A binder for this site has to meet two kinds of chemistry at once. The target, a CdiI immunity protein domain-containing protein from Streptomycetaceae, offers a loop rich in phenylalanine beside a helical surface lined with glutamines and aspartates. Aromatic rings tend to gain from being buried, whereas amides and carboxylates pay for giving up water unless they find new partners.

Target sequence: MTENFTFHGQTTFINRPVDTVLRDFQNTHASVPHEEDLAALLRAVLAAPLNEADREQAAQAVVQVADDLAVPDPDAARNRLASLRTALTGAAGIAQPALDIISRILPLLGS

The starting design, a 91-residue minibinder: SKLERARRVMTEMVEMILEGGVTFEEFKEKYDEEYGYAPLYREWKLGNMAAQAAKNGKSFEAVKEYAKNFDKEYIEILREILEEFLERRRQ

Structure prediction before any mutation:
């Protein structure tokens, strides 16, 4: 079987330069409410010393919160951000910058 | 609806990549110019998964793990589109 079938160039946040990831995020979500805070959150999860799978999953969650706000679906955004907070709570010592940003954004999404 | 939009965007992406030989990055540029809004991250990612799998004759099982972090409704759209294009390829 050939190894040419791969998703390496199409997948992850953890295998790309952070500035490239953030630029793509901003280009895709420029009009989304709270875009600057979500970009800061994306940077914070990518910088956290989480294992690769957890870091990728957290980054994907942030980008999908932005997708939810772009629909718009603020209740879905709030629920997804709350789930991310729960997932990061077990790593509070190393994910605290991300948790601090989530705490600022979460009350602003839906009620 | 958001799901009808996702299906349209993802199908168009697969068609352009398979038929037109357009890369994912080229499709991104053309779509933004023509439609006046950017597709969602989930639409880009899942559409590209469908296109690359269809191009290489790979089934949904080959992409399932990469798609697991998306909402189930969008994963189902991915599966349907991929199966459709794989069927076209066999005929």
């Amino acid at each position: 079987m050939t190894e040419n079938f791969t998703f390496h160039g199409q997948t992850t946040f953890i295998n790309r330069p952070v500035d490239t990831v953030l630029r793509d995020f901003q280009n895709t979500h420029a009009s989304v409410p709270h875009e600057e805070d979500l970009a800061a959150l994306l940077r914070a999860v990518l910088a956290a010393p989480l294992n690769e799978a957890d870091r990728e999953q957290a980054a994907q969650a942030v980008v999908q919160v932005a997708d939810d706000l772009a629909v718009p679906d603020p209740d879905a955004a709030r629920n997804r951000l709350a789930s991310l907070r729960t997932a990061l709570t077990g790593a509070a010592g190393i994910a605290q910058p991300a948790l601090d940003i989530i705490s600022r954004i979460l009350p602003l999404l839906g009620s | 609806s958001k799901l009808e939009r996702a299906r349209r965007v993802m199908t168009e992406m697969v068609e352009m990549i398979l038929e037109g030989g357009v890369t994912f990055e080229e499709f991104k540029e053309k779509y933004d110019e023509e439609y006046g809004y950017a597709p969602l991250y989930r639409e880009w990612k899942l559409g590209n998964m469908a296109a690359q799998a269809a191009k290489n004759g790979k089934s949904f099982e080959a992409v399932k793990e990469y798609a697991k972090n998306f909402d189930k409704e969008y994963i189902e759209i991915l599966r349907e589109i991929l199966e459709e294009f794989l069927e076209r390829r066999r005929q």

All structures and effects described here are computed predictions for the interface, not measurements. Each step is compared with the template, the best design up to that point, and every mutation is in the binder.

Step 1 is L40A, and the variant's predicted affinity for the target drops sharply. In the template, L40 reaches from a binder loop to lie against target D67. With alanine there, the complex has no reliably predicted arrangement. A methyl group presumably cannot cover the surface that leucine does.

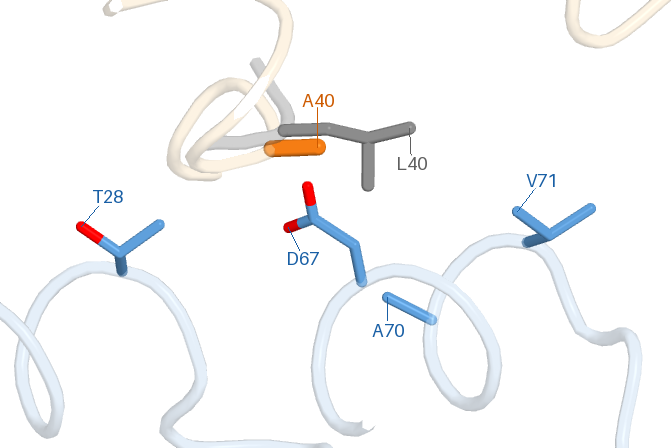
L40A overlaid on the template's pose, with the old side chain gray, the new one orange and target T28, D67, A70 and V71 blue. Here and below, any dashes link polar atoms that lie close in one sampled model; a bond that most other predictions lack is treated as absent in the text.

Step 2 combines L40M, R42M and N56L, which together greatly weaken predicted binding. Besides replacing the loop leucine, this removes binder R42, a helix 3 residue that forms salt bridges with target D67 and D68, and N56, which rests on target F5. The variant cannot be placed with confidence, and the loss cannot be assigned to any one mutation.

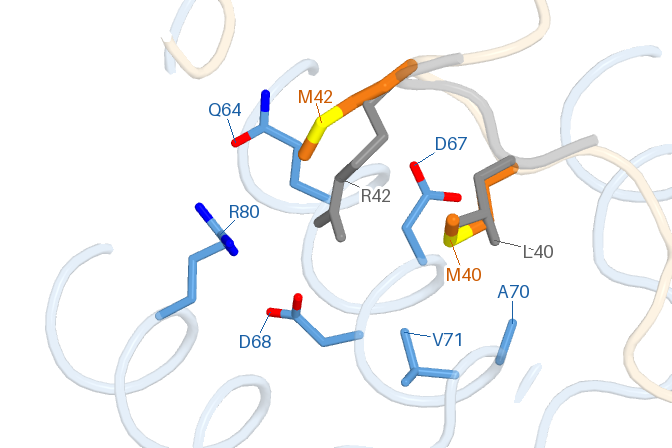
R42M and L40M near target Q64, D67, D68 and V71.

In step 3, computed binding by the M49R variant trails far behind that of the template. Binder M49, on helix 3, lies against the ring of target F7. The variant's contacts are uncertain, but a likely cost is bringing a charged, strongly hydrated group into a nonpolar contact.

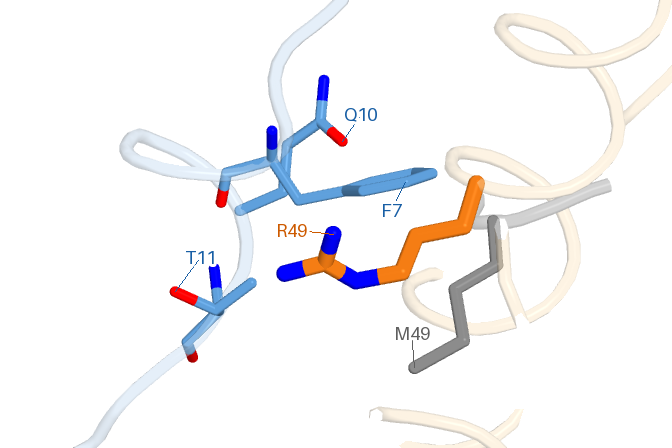
M49R overlaid on the template's pose, near target F7, Q10 and T11.

For step 4, the calculations indicate that Y41T strongly disfavors complex formation. Binder Y41, on helix 3, touches target F13, V63 and Q64, spanning the target's loop and helix, while its backbone hydrogen-bonds to target D67. Threonine is probably too short for that span, and no dependable pose emerges.

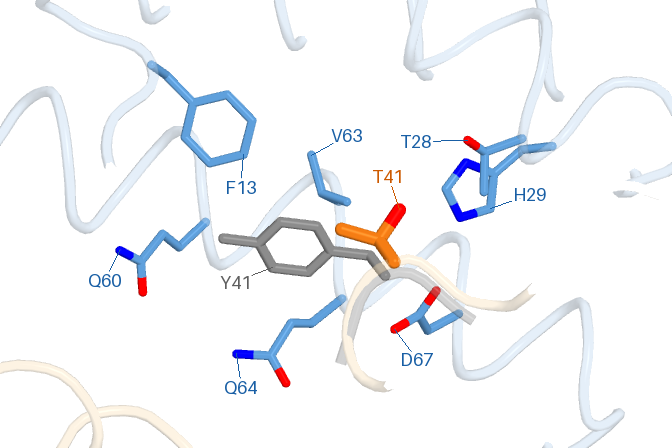
Y41T overlaid on the template's pose, near target F13, V63, Q64 and D67.

Step 5 alters the binder by L40R, and its modelled grip is greatly loosened. Arginine might seem a natural partner for target D67, yet the binder no longer settles in a clear position. Read with L40A, this suggests that leucine contributes a nonpolar fit that opposite charge cannot replace.

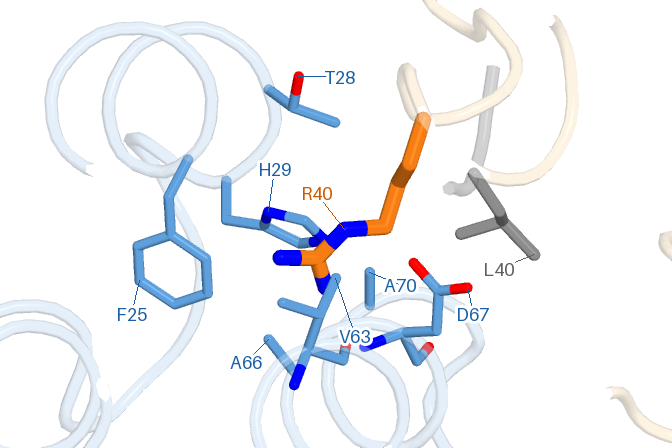
L40R overlaid on the template's pose, near target T28, H29, D67 and A70.

Step 6 is F70N, and predicted affinity falls steeply. From a binder loop, F70 lays its ring against target Q64. The variant's placement is unresolved, though the smaller, polar asparagine plausibly makes a poorer cover for the glutamine side chain.

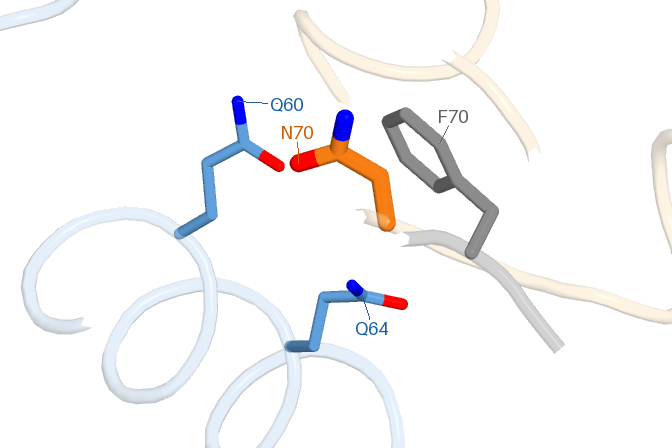
F70N overlaid on the template's pose, near target Q60 and Q64.

In step 7, K28H, R42Y and K58L together severely weaken computed binding. In the template, K28 on binder helix 2 has no lasting partner, R42 pairs with target D67 and D68, and the loop residue K58 leans on target F5. No trustworthy structure of the new complex is available to separate the effects.

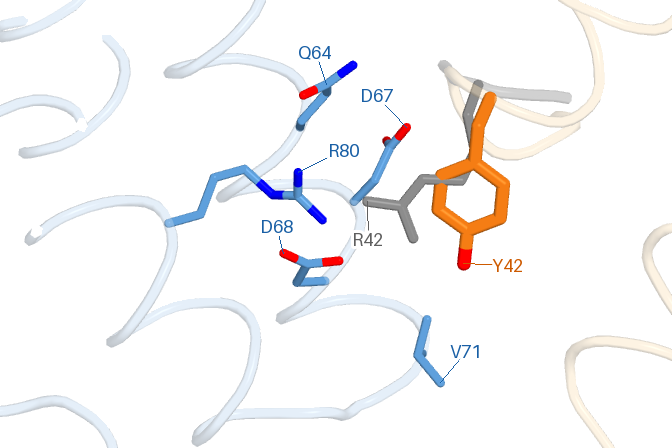
R42Y near target Q64, D67, D68 and R80.

In step 8, predicted binding by the A38P variant surpasses that of the template. Neither residue at this loop position steadily touches the target, so the effect appears indirect. Binder Y37 comes to rest on target V71 as binder K2 leaves it, and binder N69 adds packing against target Q60. Proline restricts the backbone and may hold the loop leading into L40 and Y41 in a useful shape. A38P is carried forward.

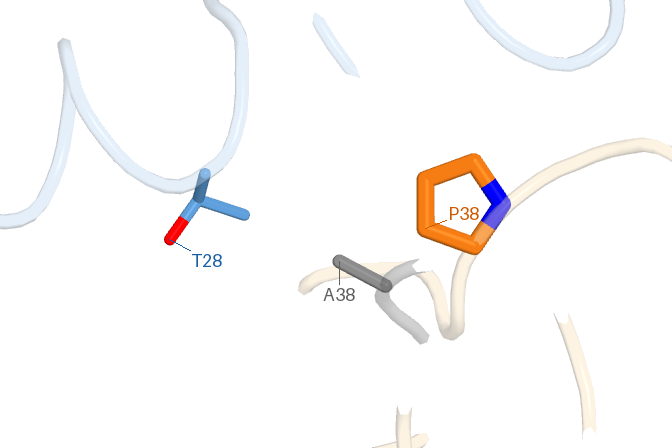
A38P near target T28.

For step 9, the calculations indicate that Y41N, V63L and N69S together heavily disfavor the complex. The binder shifts on the target. Its N41 only grazes target N27, its helix 4 residue 63 trades target F5 and F7 for target V71, and S69 keeps none of the asparagine's contacts with target Q57, Q60 and Q64. Binder M49, N56 and K58 also come off the phenylalanines. The loss echoes Y41T, although any of the mutations could contribute.

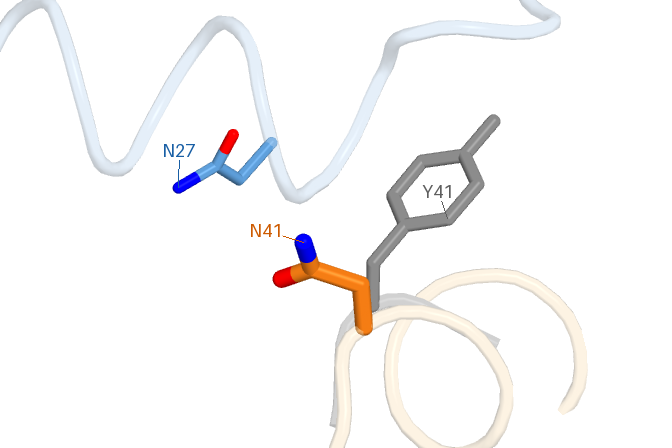
Y41N near target N27, with the old binder overlaid on the new pose.

Step 10 alters the binder by K45Q, and its predicted grip tightens. On helix 3, the lysine hydrogen-bonds to target Q10, whereas the glutamine sits against target T11 and hydrogen-bonds to target Q60. Binder Y41 gains contact with target T28 and the backbone of target Q10 but leaves target Q64. The salt bridge from binder R42 to target D67 and the hydrogen bond from binder N69 to target Q60 also lapse. An amide, able to donate and accept hydrogen bonds, may better suit this polar seam between loop and helix. K45Q joins the template.

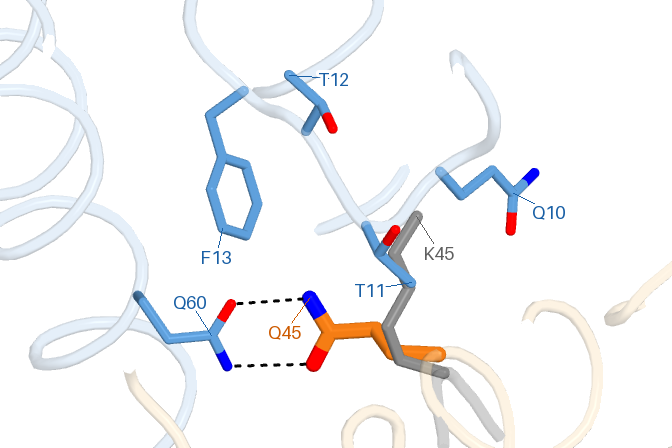
K45Q near target Q10, T11 and Q60.

Step 11 is Q45V, and computed affinity decreases. Valine holds neither target T11 nor Q60, and the neighboring contacts largely revert to their pattern before K45Q. This supports the inference that position 45 benefits from glutamine's reach and polar tip.

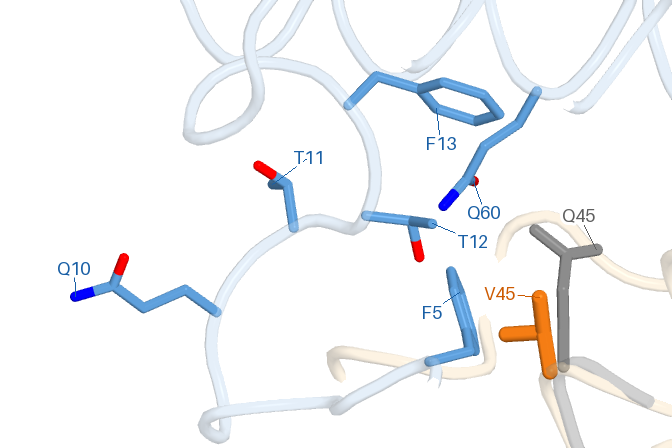
Q45V near target Q10, T11, F13 and Q60.

In step 12, F24D, N69D and F70D weaken predicted binding by a wide margin. In the template, F24 on binder helix 2 touches target T28, N69 engages target Q57, Q60 and Q64, and F70 lies against target Q60. The variant finds no convincing pose. Losing the rings and adding negative charge opposite an acidic surface could both be costly, but the individual shares are unknown.

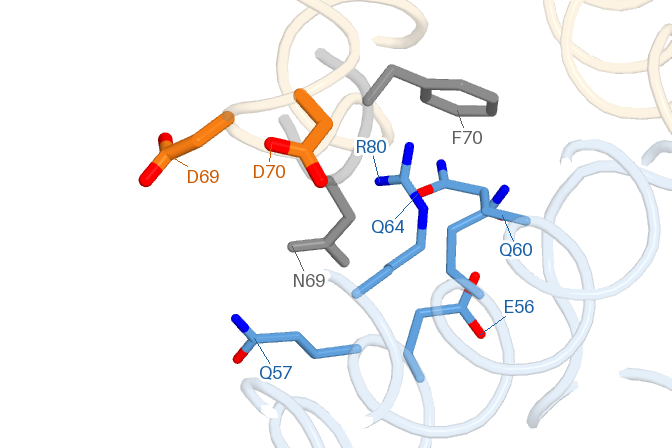
N69D and F70D overlaid on the template's pose, near target E56, Q57, Q60 and Q64.

In step 13, modelled binding by the N56Q variant resembles that of the template. The longer amide stays on target F5 and reaches the backbone of target T6 with a hydrogen bond. Binder K58 picks up target N4, while binder W44 loses a hydrogen bond to target Q10. These changes may offset each other, and the template stands.

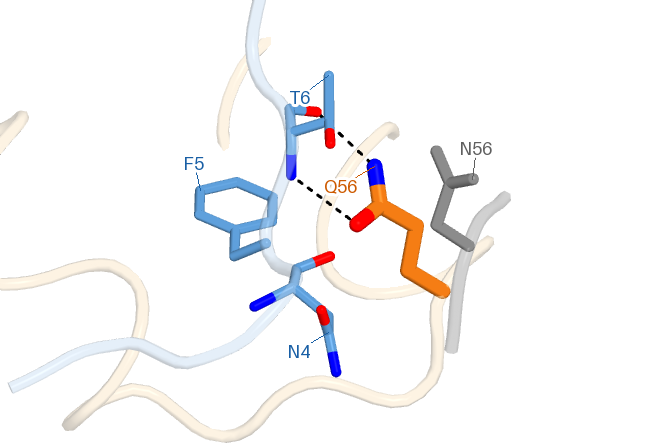
N56Q near target N4, F5 and T6.

For step 14, the calculations indicate that F24A, M49L and N56Q together favor complex formation. Where binder M49 touches target F7 and T11, L49 contacts both F5 and F7, placing a branched hydrocarbon against the target's rings. Binder Q56 lies along target F5 and T6 and again bonds to the T6 backbone. Binder A24 gives up target T28, which now meets binder P38 and K28, and K28 also forms a salt bridge with target D24. Binder Y37 lets go of target V71, and binder Y41 of target Q10 and T28. Since N56Q alone is about neutral, the gain probably involves at least one of the other mutations, though neither is isolated. All three enter the template.

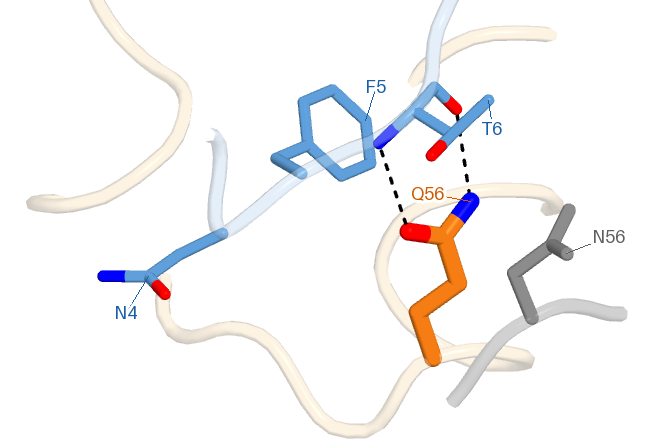
N56Q beside target N4, F5 and T6.

Step 15 alters the binder by Y41R, and its computed grip loosens. Arginine keeps the contact with target V63 and the backbone hydrogen bond to target D67, and adds a hydrogen bond to target Q10. However, it leaves target F13 and Q64 and brings its positive charge close to target R16. Salt bridges from binder K28 to target D24 and from binder R42 to target D67 also go. A long side chain seems to replace only part of what the aromatic ring provides.

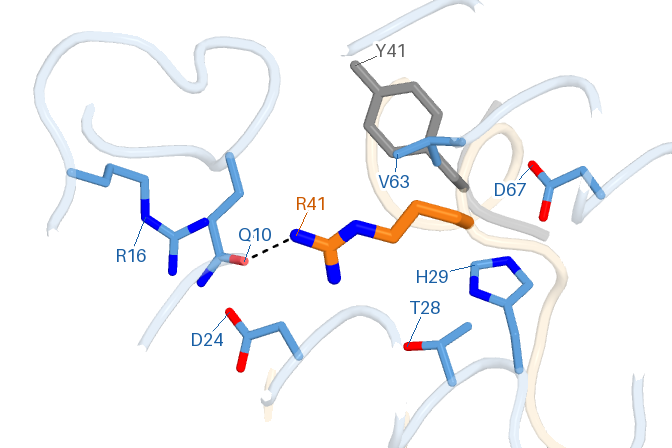
Y41R near target Q10, R16, V63 and D67.

Step 16 combines K28R, L40Y and F70Q, and predicted affinity decreases greatly. Binder R28 retains the salt bridge to target D24, Y40 spreads over target D67, A70 and V71, and Q70 replaces ring packing on target Q64 with a hydrogen bond. Nearby, binder Y41 moves from target Q64 toward target T28 and H29. These contacts do not readily explain so large a loss, but positions 40 and 70 have each been sensitive when changed alone.

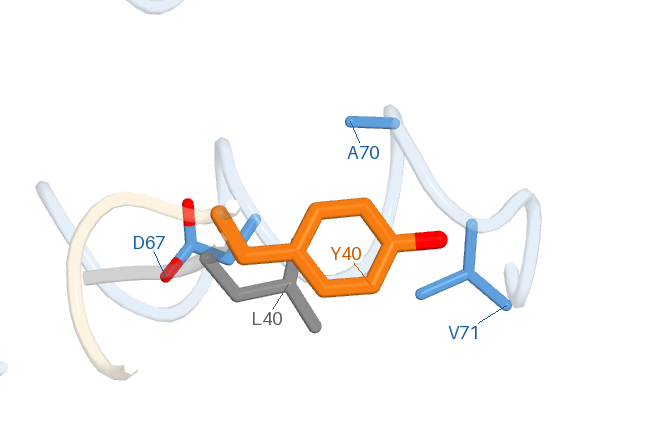
L40Y near target D67, A70 and V71.

In step 17, L40N weakens modelled binding sharply. Asparagine still lies against target D67, and the other changes are modest: binder Q52 and Y66 gain target H8 and Q10, respectively, while binder Q56 loses its packing on target T6. The contacts alone do not account for the drop. Asparagine is close to leucine in shape, so the cost of burying a polar amide is a reasonable explanation.

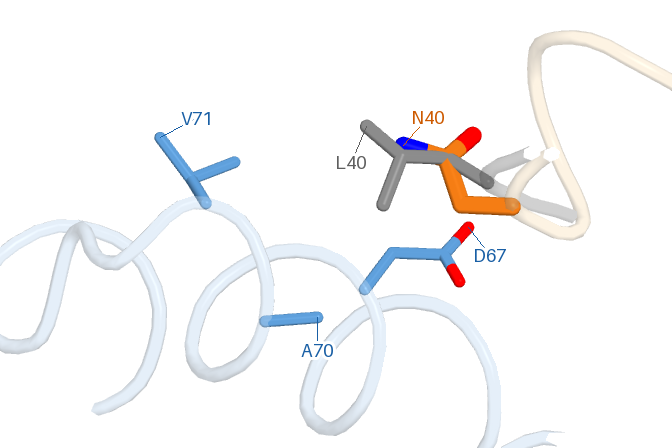
L40N near target D67, A70 and V71.

In step 18, predicted binding by the K28R variant is similar to that of the template. Arginine preserves the salt bridge with target D24 and rests against target T28, to which lysine hydrogen-bonds. Either cation appears to serve, which points to L40Y, F70Q or their combination as the likely trouble in step 16. The template keeps lysine.

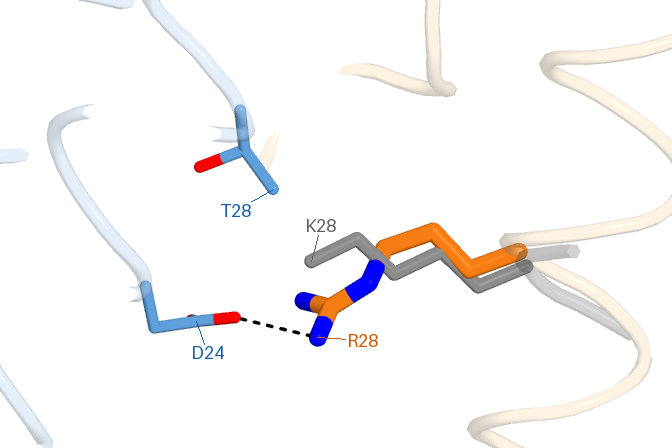
K28R near target D24 and T28.

For step 19, the calculations indicate that R42A is roughly neutral toward complex formation. Alanine loses the salt bridges to target D67 and D68 and the hydrogen bond to the backbone of target Q64, but its own backbone still bonds to target D67. Binder K2 and K28 lose their salt bridges too, while binder Y41 gains a hydrogen bond and packing with target Q60. The arginine's attractions may be offset by desolvation and by its closeness to target R80. The template is unchanged.

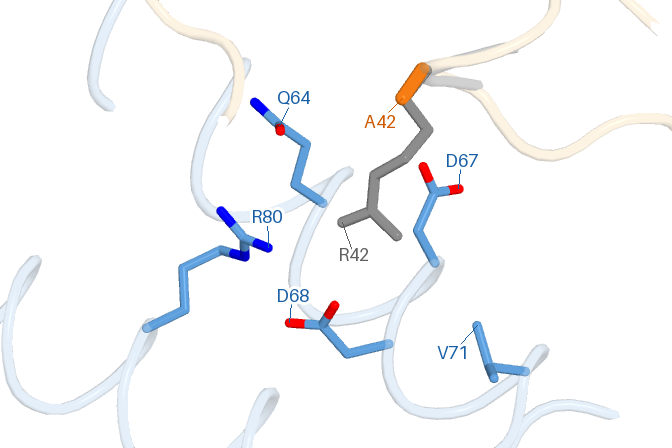
R42A near target Q64, D67, D68 and R80.

The best design overall is the step 14 variant, which carries F24A, A38P, K45Q, M49L and N56Q. Its interface is modelled with confidence, and its predicted binding is far better than that of the start.

Final sequence: SKLERARRVMTEMVEMILEGGVTAEEFKEKYDEEYGYPPLYREWQLGNLAAQAAKQGKSFEAVKEYAKNFDKEYIEILREILEEFLERRRQ

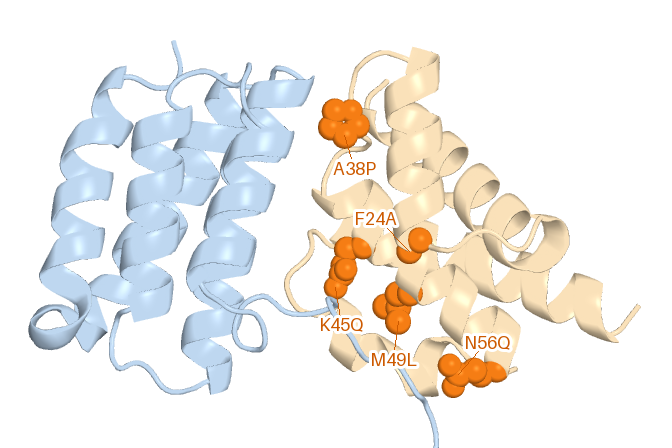
The whole final complex, with the target pale blue, the binder pale orange and the side chains that differ from the start as orange spheres.

Against the target's helical surface, the predictions favor a binder with leucine at 40 on target D67, tyrosine at 41 across target F13, V63 and Q64, and phenylalanine at 70 on target Q64. Proline at 38 and glutamine at 45 each help individually, probably by shaping the binder loop and by hydrogen bonding near target T11 and Q60. Over target F5 and F7, they favor a nonpolar side chain at binder position 49, surrounded by binder Q52, Q56, K58 and Y66. Leucine at 49, alanine at 24 and glutamine at 56 are supported as an improvement only as a set.

The salt bridges tested look more negotiable: binder position 28 accepts lysine or arginine, and position 42 accepts alanine with little predicted change. The predictions argue against a small, polar or charged residue at 40, removing the ring at 41 or 70, valine at 45, arginine at 49, and aspartates placed together at 24, 69 and 70. Although much of this site is polar, they favor covering it with well-fitted nonpolar and aromatic side chains, with neutral amides where hydrogen-bond partners are in reach.